The target was prefoldin subunit 2 from Cryptosporidium, part of a chaperone complex that helps newly made proteins fold. Its binding site combined a helical surface with neighbouring β-strands and their loops.

Target sequence: MSIEDKNKVIGEQISQLERKLKLLNNKISELTQDSKEHGLVLNAFEKVEPERRCFRVVGGVMVERNVKTVKPALEKEKAALDSAIVELEKQYDATEGELKSLIESLNKSSSDATPAQASSSSSSGVNVVSN

Starting minibinder, 65 residues: SEFFREMEEEAARHGFRVLVVRMRRAGGPPIRYVVVLEEPESEEMERRVRALVLEIGARFERAAQ

The predicted pose of the binder on its target:
């Protein structure tokens, strides 16, 4: 496998990791907002008796519940969201580290490229071509 | 959200304090609850609260489309 082929593979991997970082960041943001919303509801539940009624409405069907039942379920779901957020943040950090390592590898491969144009030592043309 | 706040405000105009809740679940669609923060004191108020809860649910279904 040539150096140029390895650099193409590394470049593709970098692009994949960048897309993964974007997806992770979006998911973390989504779950964080959900967790905050659950927290606000839980704060409201602190001011209400456990027997207070809650209605679940799905497709025109009403199922009666109460705060005693819903509050623990909401706490459980918030804890699951918070745990998922922590896990996603760990994945983000690991992916970011992998990305940095690949970029560093690509930079080393690029700087190690042998100057094959050593025979092109033409006069002042270098200054004009530099930009 | 703005939709939830509008429903809570509409309920207040009818004399009911409610809290509209969306509970996210790992394994399915979110579950929606309407919490009645003040218990009705009469059968008439009970019917009005249940009608409001069904109206809120119907609006959720339309908004989900």
């Amino acid at each position: 496998m040539s150096i140029e082929d390895k650099n193409k593979v590394i470049g593709e991997q970098i692009s994949q990791l960048e897309r993964k970082l974007k997806l992770l960041n979006n998911k973390i943001s989504e779950l964080t907002q959900d967790s905050k919303e659950h927290g606000l509801v839980l704060n409201a539940f602190e001011k209400v008796e456990p027997e207070r009624r809650c209605f679940r409405v799905v497709g025109g069907v009403m199922v009666e519940r109460n705060v005693k039942t819903v509050k623990p379920a909401l706490e459980k779901e918030k804890a699951a969201l918070d745990s998922a957020i922590v896990e996603l943040e760990k994945q983000y950090d690991a992916t970011e580290g992998e990305l940095k390592s690949l970029i560093e590898s690509l930079n080393k491969s690029s700087s190690d490229a042998t100057p094959a144009q050593a025979s092109s030592s033409s006069s002042s043309g270098v200054n004009v071509v530099s930009n | 959200s703005e939709f939830f706040r509008e429903m809570e405000e509409e309920a207040a105009r009818h004399g009911f304090r409610v809290l509209v809740v969306r509970m996210r679940r790992a394994g399915g669609p979110p579950i929606r609850y309407v919490v009645v923060l003040e218990e009705p004191e009469s059968e008439e108020m009970e019917r009005r609260v249940r009608a409001l809860v069904l109206e809120i649910g119907a609006r959720f279904e339309r908004a989900a489309q």

The target's helices supplied acidic residues such as Asp34 and Glu37 and nonpolar ones such as Val41 and Phe45, while its strands carried Arg53, Phe55, Arg56 and Met62. The binder laid its first strand against the helices, paired its second strand with a target strand, and set its second helix over Phe55 and Met62.

Nothing here was measured: all structures were predicted, and each outcome came from comparing the computed interfaces. Every round tested one swap in the binder against the reference, meaning the best design up to that point.

Round 1 made p.Met23Ile in the first strand, and the variant came out level with the starting design in the prediction. Methionine had rested against target Ala73, Leu74 and Glu77, and the shorter isoleucine kept the latter two. New contacts from binder Tyr33 to target Cys54 and from binder Leu54 to target Val57 brought no net advantage, so methionine stayed.

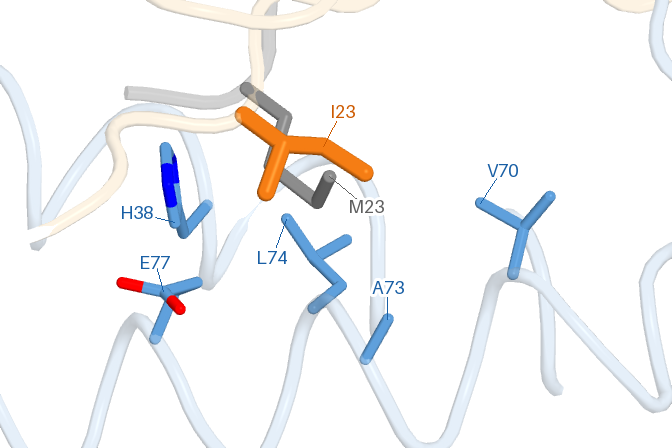
The swap p.Met23Ile, with the old side chain in gray, the new one in orange, and target His38, Val70, Ala73, Leu74 and Glu77 in blue. These views use one predicted model apiece and draw its polar contacts as dashes; only those that persist from model to model count as bonds in the text.

In round 2, p.Val34Thr in the second strand left the prediction essentially unchanged and was not kept. Both residues formed a backbone hydrogen bond with target Phe55. Such a bond does not involve the side chain, and threonine shares valine's strand-friendly β-branched shape, which probably explained the tolerance.

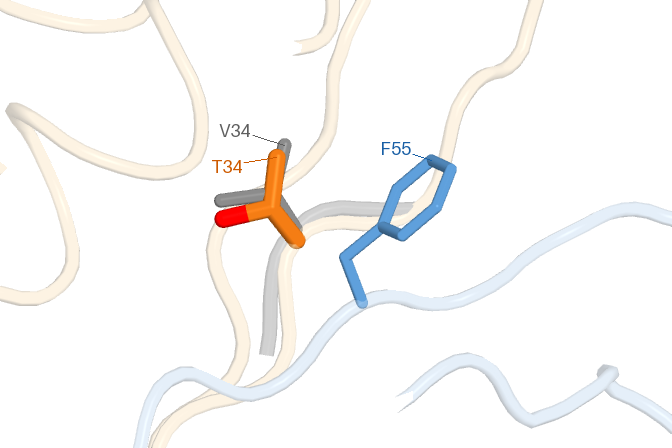
The swap p.Val34Thr beside target Phe55.

With p.Ile31Gln, earlier in the same strand, round 3 ended in a predicted tie. Glutamine lay against target Arg56 as isoleucine had, although binder Arg22 lost its salt bridge to target Glu37. A polar side chain could apparently serve here, but the reference kept isoleucine.

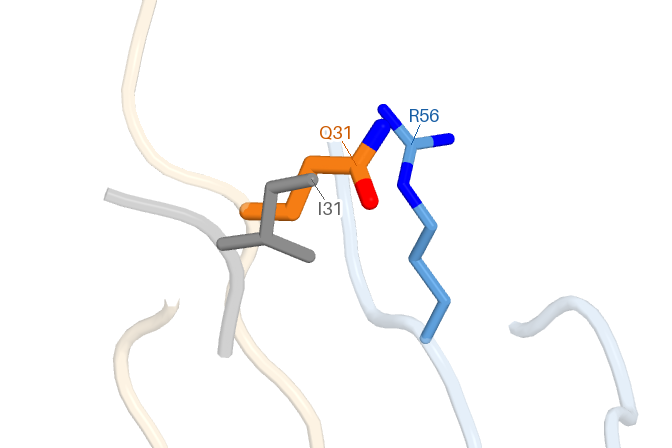
The swap p.Ile31Gln next to target Arg56.

Round 4 tried p.Ile31Tyr, which came out behind in the prediction and was dropped. Isoleucine had leaned on target Arg56, but the variant could not be placed reliably, so there were no trustworthy new contacts to compare. The aromatic ring may have been too bulky, though that remained a guess.

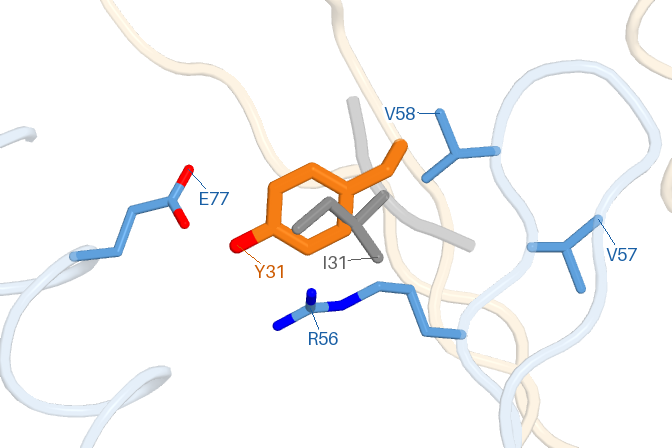
The swap p.Ile31Tyr with target Arg56, Val57, Val58 and Glu77.

In round 5, p.Gly27Lys, in the loop between the binder's strands, came out ahead in the prediction and became the reference. Neither residue made a lasting contact with the target, and the only contact change was the loss of the salt bridge from binder Arg22 to target Glu37. That loss had brought no benefit in round 3, so the contacts did not explain the gain.

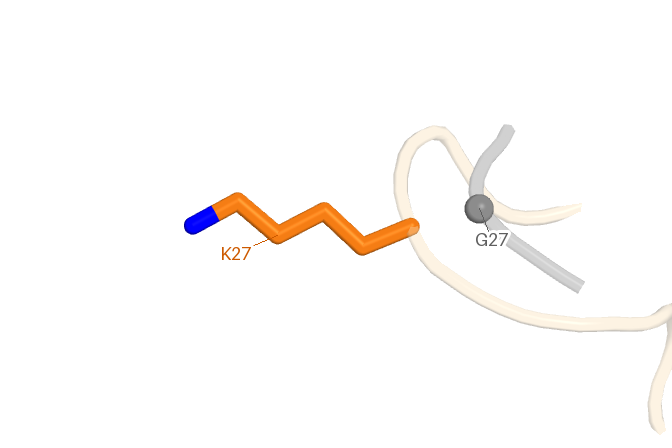
The swap p.Gly27Lys, with no target residue near enough to be drawn.

Round 6 introduced p.Arg22Gly in the first strand, and the prediction put it far ahead. Arginine had formed a salt bridge with target Asp34, whereas glycine only grazed Glu37 and Val41. The neighbouring binder Met23 left target Ala73 and Glu77 and settled against Glu37, His38 and Val41, while binder Arg24 lost a salt bridge to target Glu30. Removing the long side chain plausibly let the strand sit better against the target helix, a fit worth more than the lost charge pairs. This variant became the reference.

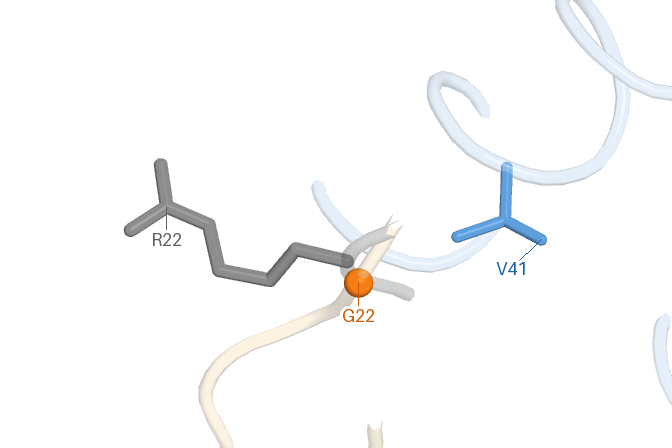
The swap p.Arg22Gly near target Val41, with the old binder laid onto the new pose.

The swap in round 7, p.Val35Gln in the second strand, fell far behind in the prediction. Valine had nestled among target Phe45, Cys54 and Val67. Glutamine kept only Cys54 of these and reached Val48, and the backbone hydrogen bond between binder Val36 and target Arg53 disappeared. A longer, polar side chain seemed to suit this nonpolar patch poorly enough to disturb the adjacent strand pairing. Valine was retained.

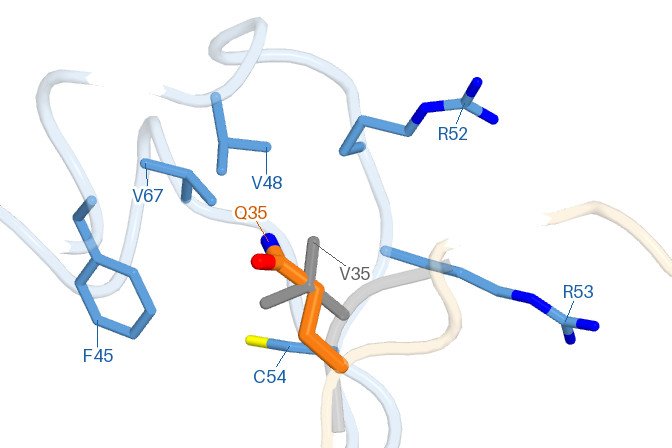
The swap p.Val35Gln among target Phe45, Val48, Arg52, Arg53, Cys54 and Val67.

Round 8 placed p.Glu46Trp in the second helix, and the design came out far behind the reference. Glutamate had made a salt bridge with target Arg53, despite lying near the like-charged Glu64. Tryptophan pressed against Arg53, Phe55 and Glu64, but distant contacts were lost, including binder Ala26 with target Glu30 and binder Glu61 with target Gly59. The added surface probably could not repay the missing salt bridge and the shifted pose, and the swap was discarded.

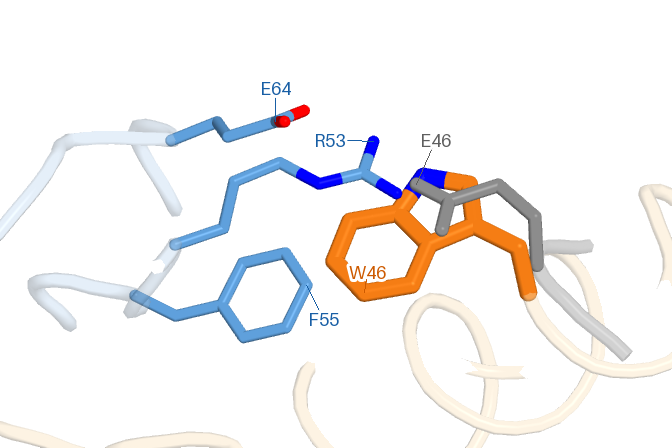
The swap p.Glu46Trp with target Arg53, Phe55 and Glu64, the old binder overlaid on the new pose.

For p.Arg25His, a loop swap tested in round 9, the prediction was far behind, so arginine stayed. Arginine had only brushed target Asp34 and Val58, and histidine brushed Asp34 alone. Elsewhere, binder Met23 lost target Val41, and binder Glu61 lost its hydrogen bond to the target backbone at Gly59. The faint direct contacts hardly explained so large a setback, which suggested an indirect effect on how the binder sat.

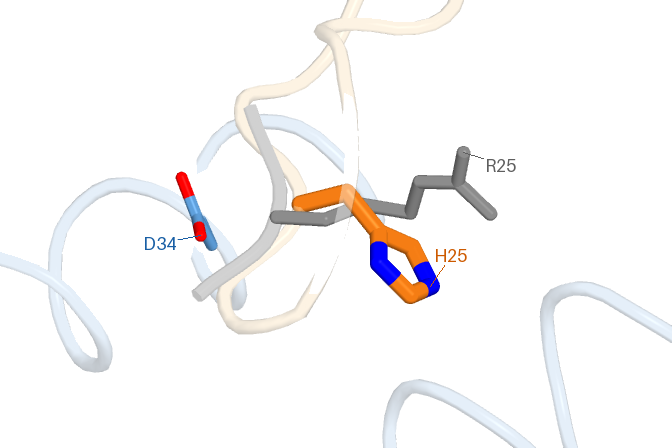
The swap p.Arg25His near target Asp34, with the old binder superimposed on the new pose.

Round 10 brought p.Leu54Pro into the second helix; it came out behind and was set aside. Proline still touched target Met62, as leucine had, so that contact did not account for the result. Proline lacks the backbone amide hydrogen that a helix uses for hydrogen bonding, making strain within the binder a likelier cause.

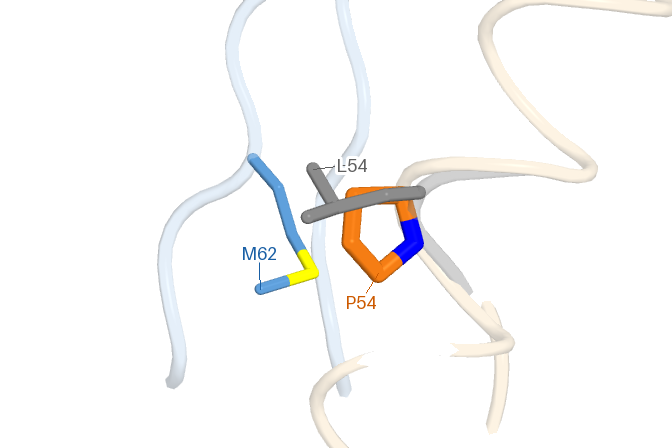
The swap p.Leu54Pro beside target Met62.

In round 11, the loop swap p.Ala26Gly trailed the reference in the prediction. Alanine had rested on target Glu30 and made a backbone hydrogen bond to Asp34, while glycine merely skimmed Asp34. Binder Arg25 gained a salt bridge to target Glu77, but binder Tyr33 lost target Val41. Alanine, which was kept, probably both supplied contact and restrained the loop with its methyl group.

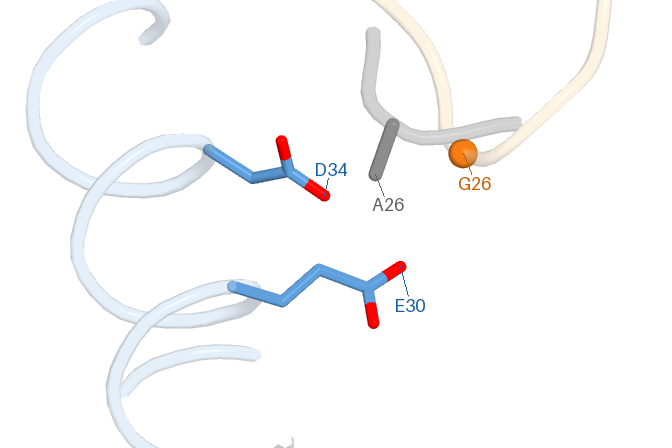
The swap p.Ala26Gly with target Glu30 and Asp34.

Round 12 returned to the second strand with p.Ile31Met, which landed far behind in the prediction and was rejected. Isoleucine by then lay against target Arg56 and Val58, whereas methionine made only glancing contact with Arg56, Leu74 and Glu77. Binder Ala26, Pro29 and Tyr33 also parted from target Glu30, Val58 and Val41, respectively. The position seemed to need a side chain that stayed seated on Arg56. Flexibility alone was a poor explanation, since glutamine had been tolerated, albeit in an earlier reference.

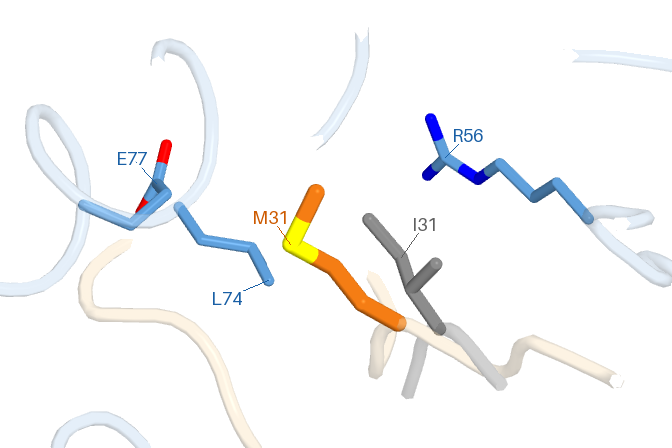
The swap p.Ile31Met with target Arg56, Leu74 and Glu77, the old binder laid over the new pose.

One residue along, p.Arg32Leu came out ahead in round 13 and was carried forward. The backbone hydrogen bond to target Val57 persisted, and the gains appeared elsewhere: binder Leu19 and Val21 reached target Phe45, and binder Val35 reached target Arg52. Removing a positive charge beside the target's arginine-bearing strand may have let both binder strands settle more closely.

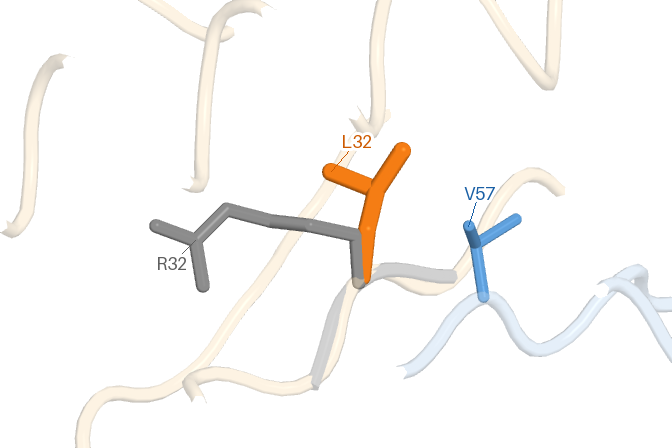
The swap p.Arg32Leu beside target Val57.

Round 14 tested p.Glu39Asp in the loop after the second strand, and it finished even with the reference. The shorter aspartate kept the salt bridge to target Arg53 but no longer lay against that residue, and binder Leu19 lost target Phe45. Charge apparently mattered more than reach here, and glutamate remained.

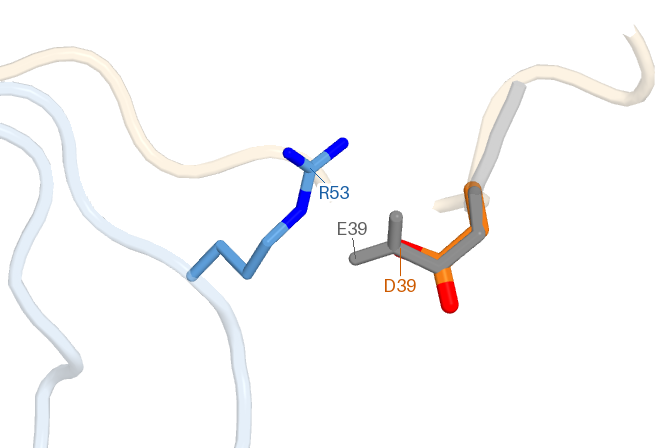
The swap p.Glu39Asp next to target Arg53.

The prediction for round 15 placed p.Leu32Lys behind, leaving leucine in the reference. Lysine preserved the backbone hydrogen bond with target Val57 and even added packing there, yet binder Leu19 and Val21 both withdrew from target Phe45. This largely reversed round 13 and supported the inference that a nonpolar side chain suited this position better than a long, positive one.

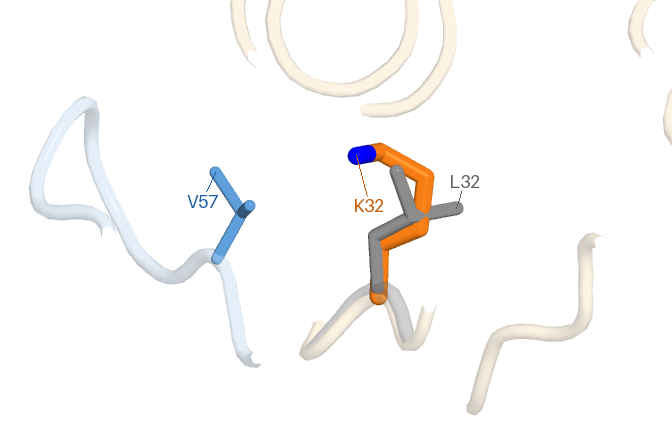
The swap p.Leu32Lys beside target Val57.

In round 16, p.Leu54Arg came out neither ahead nor behind and was not adopted. Arginine lay against target Met62 just as leucine had, presumably using its hydrocarbon stem. Both residues favor helices, which fitted the idea that proline's trouble at this position had been its backbone.

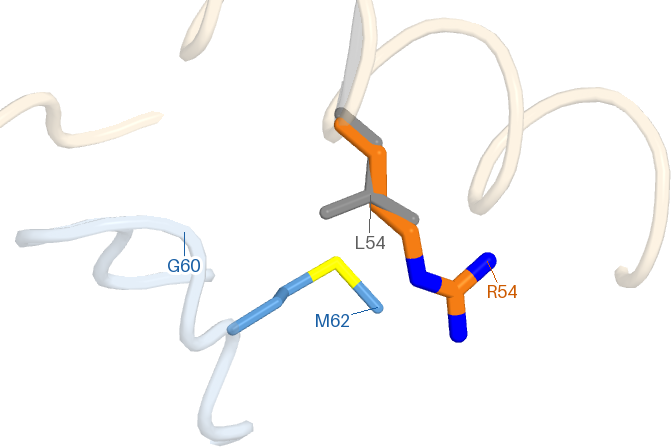
The swap p.Leu54Arg with target Gly60 and Met62.

Round 17 made p.Ile31Val, which drew level in the prediction, so the reference stood. Valine kept isoleucine's contacts with target Arg56 and Val58 despite being one carbon smaller. Like glutamine, the other tolerated replacement here, it stayed seated on Arg56.

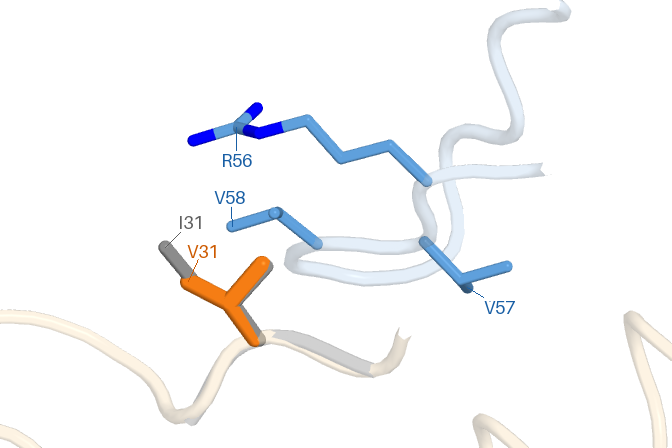
The swap p.Ile31Val with target Arg56, Val57 and Val58.

The best design overall was the reference set in round 13, combining p.Arg22Gly, p.Gly27Lys and p.Arg32Leu. It came out far ahead of the start in the prediction, and its interface was modelled with confidence.

Final sequence: SEFFREMEEEAARHGFRVLVVGMRRAKGPPILYVVVLEEPESEEMERRVRALVLEIGARFERAAQ

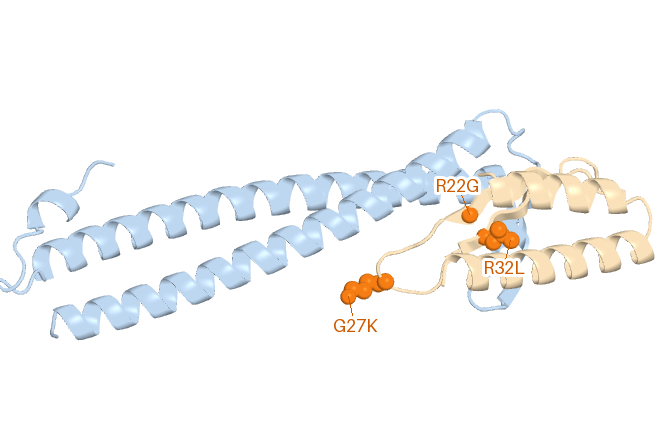
The whole final complex, with the target in pale blue, the binder in pale orange, and the side chains that differ from the start as orange spheres.

Taken together, the predictions favored a binder built around strand pairing, with the backbones of binder Leu32, Val34 and Val36 bonded to target Val57, Phe55 and Arg53. Nonpolar and aromatic side chains surrounded that pairing: binder Leu19, Val21, Tyr33 and Val35 gathered on target Phe45, Met23 lay on the helix at target Val41, and binder Val53 and Leu54 covered target Met62. Acidic residues at binder positions 39 and 46 met target Arg53, with either acid serving at 39.

Among the other binder positions tested, the predictions favored glycine over arginine at 22, compact nonpolar valine at 35, leucine over a positive residue at 32, and a side chain at 31 that rested on target Arg56, such as isoleucine or valine. In the loop they preferred Arg25, Ala26 and Lys27, although direct contacts offered a clear reason only for alanine. They disfavored glutamine at 35, tryptophan at 46, tyrosine or methionine at 31, histidine at 25, glycine at 26 and proline in the helix at 54. Extra contact at a single residue did not ensure better predicted binding, which seemed to depend more on keeping the strands paired and the nonpolar surfaces seated together.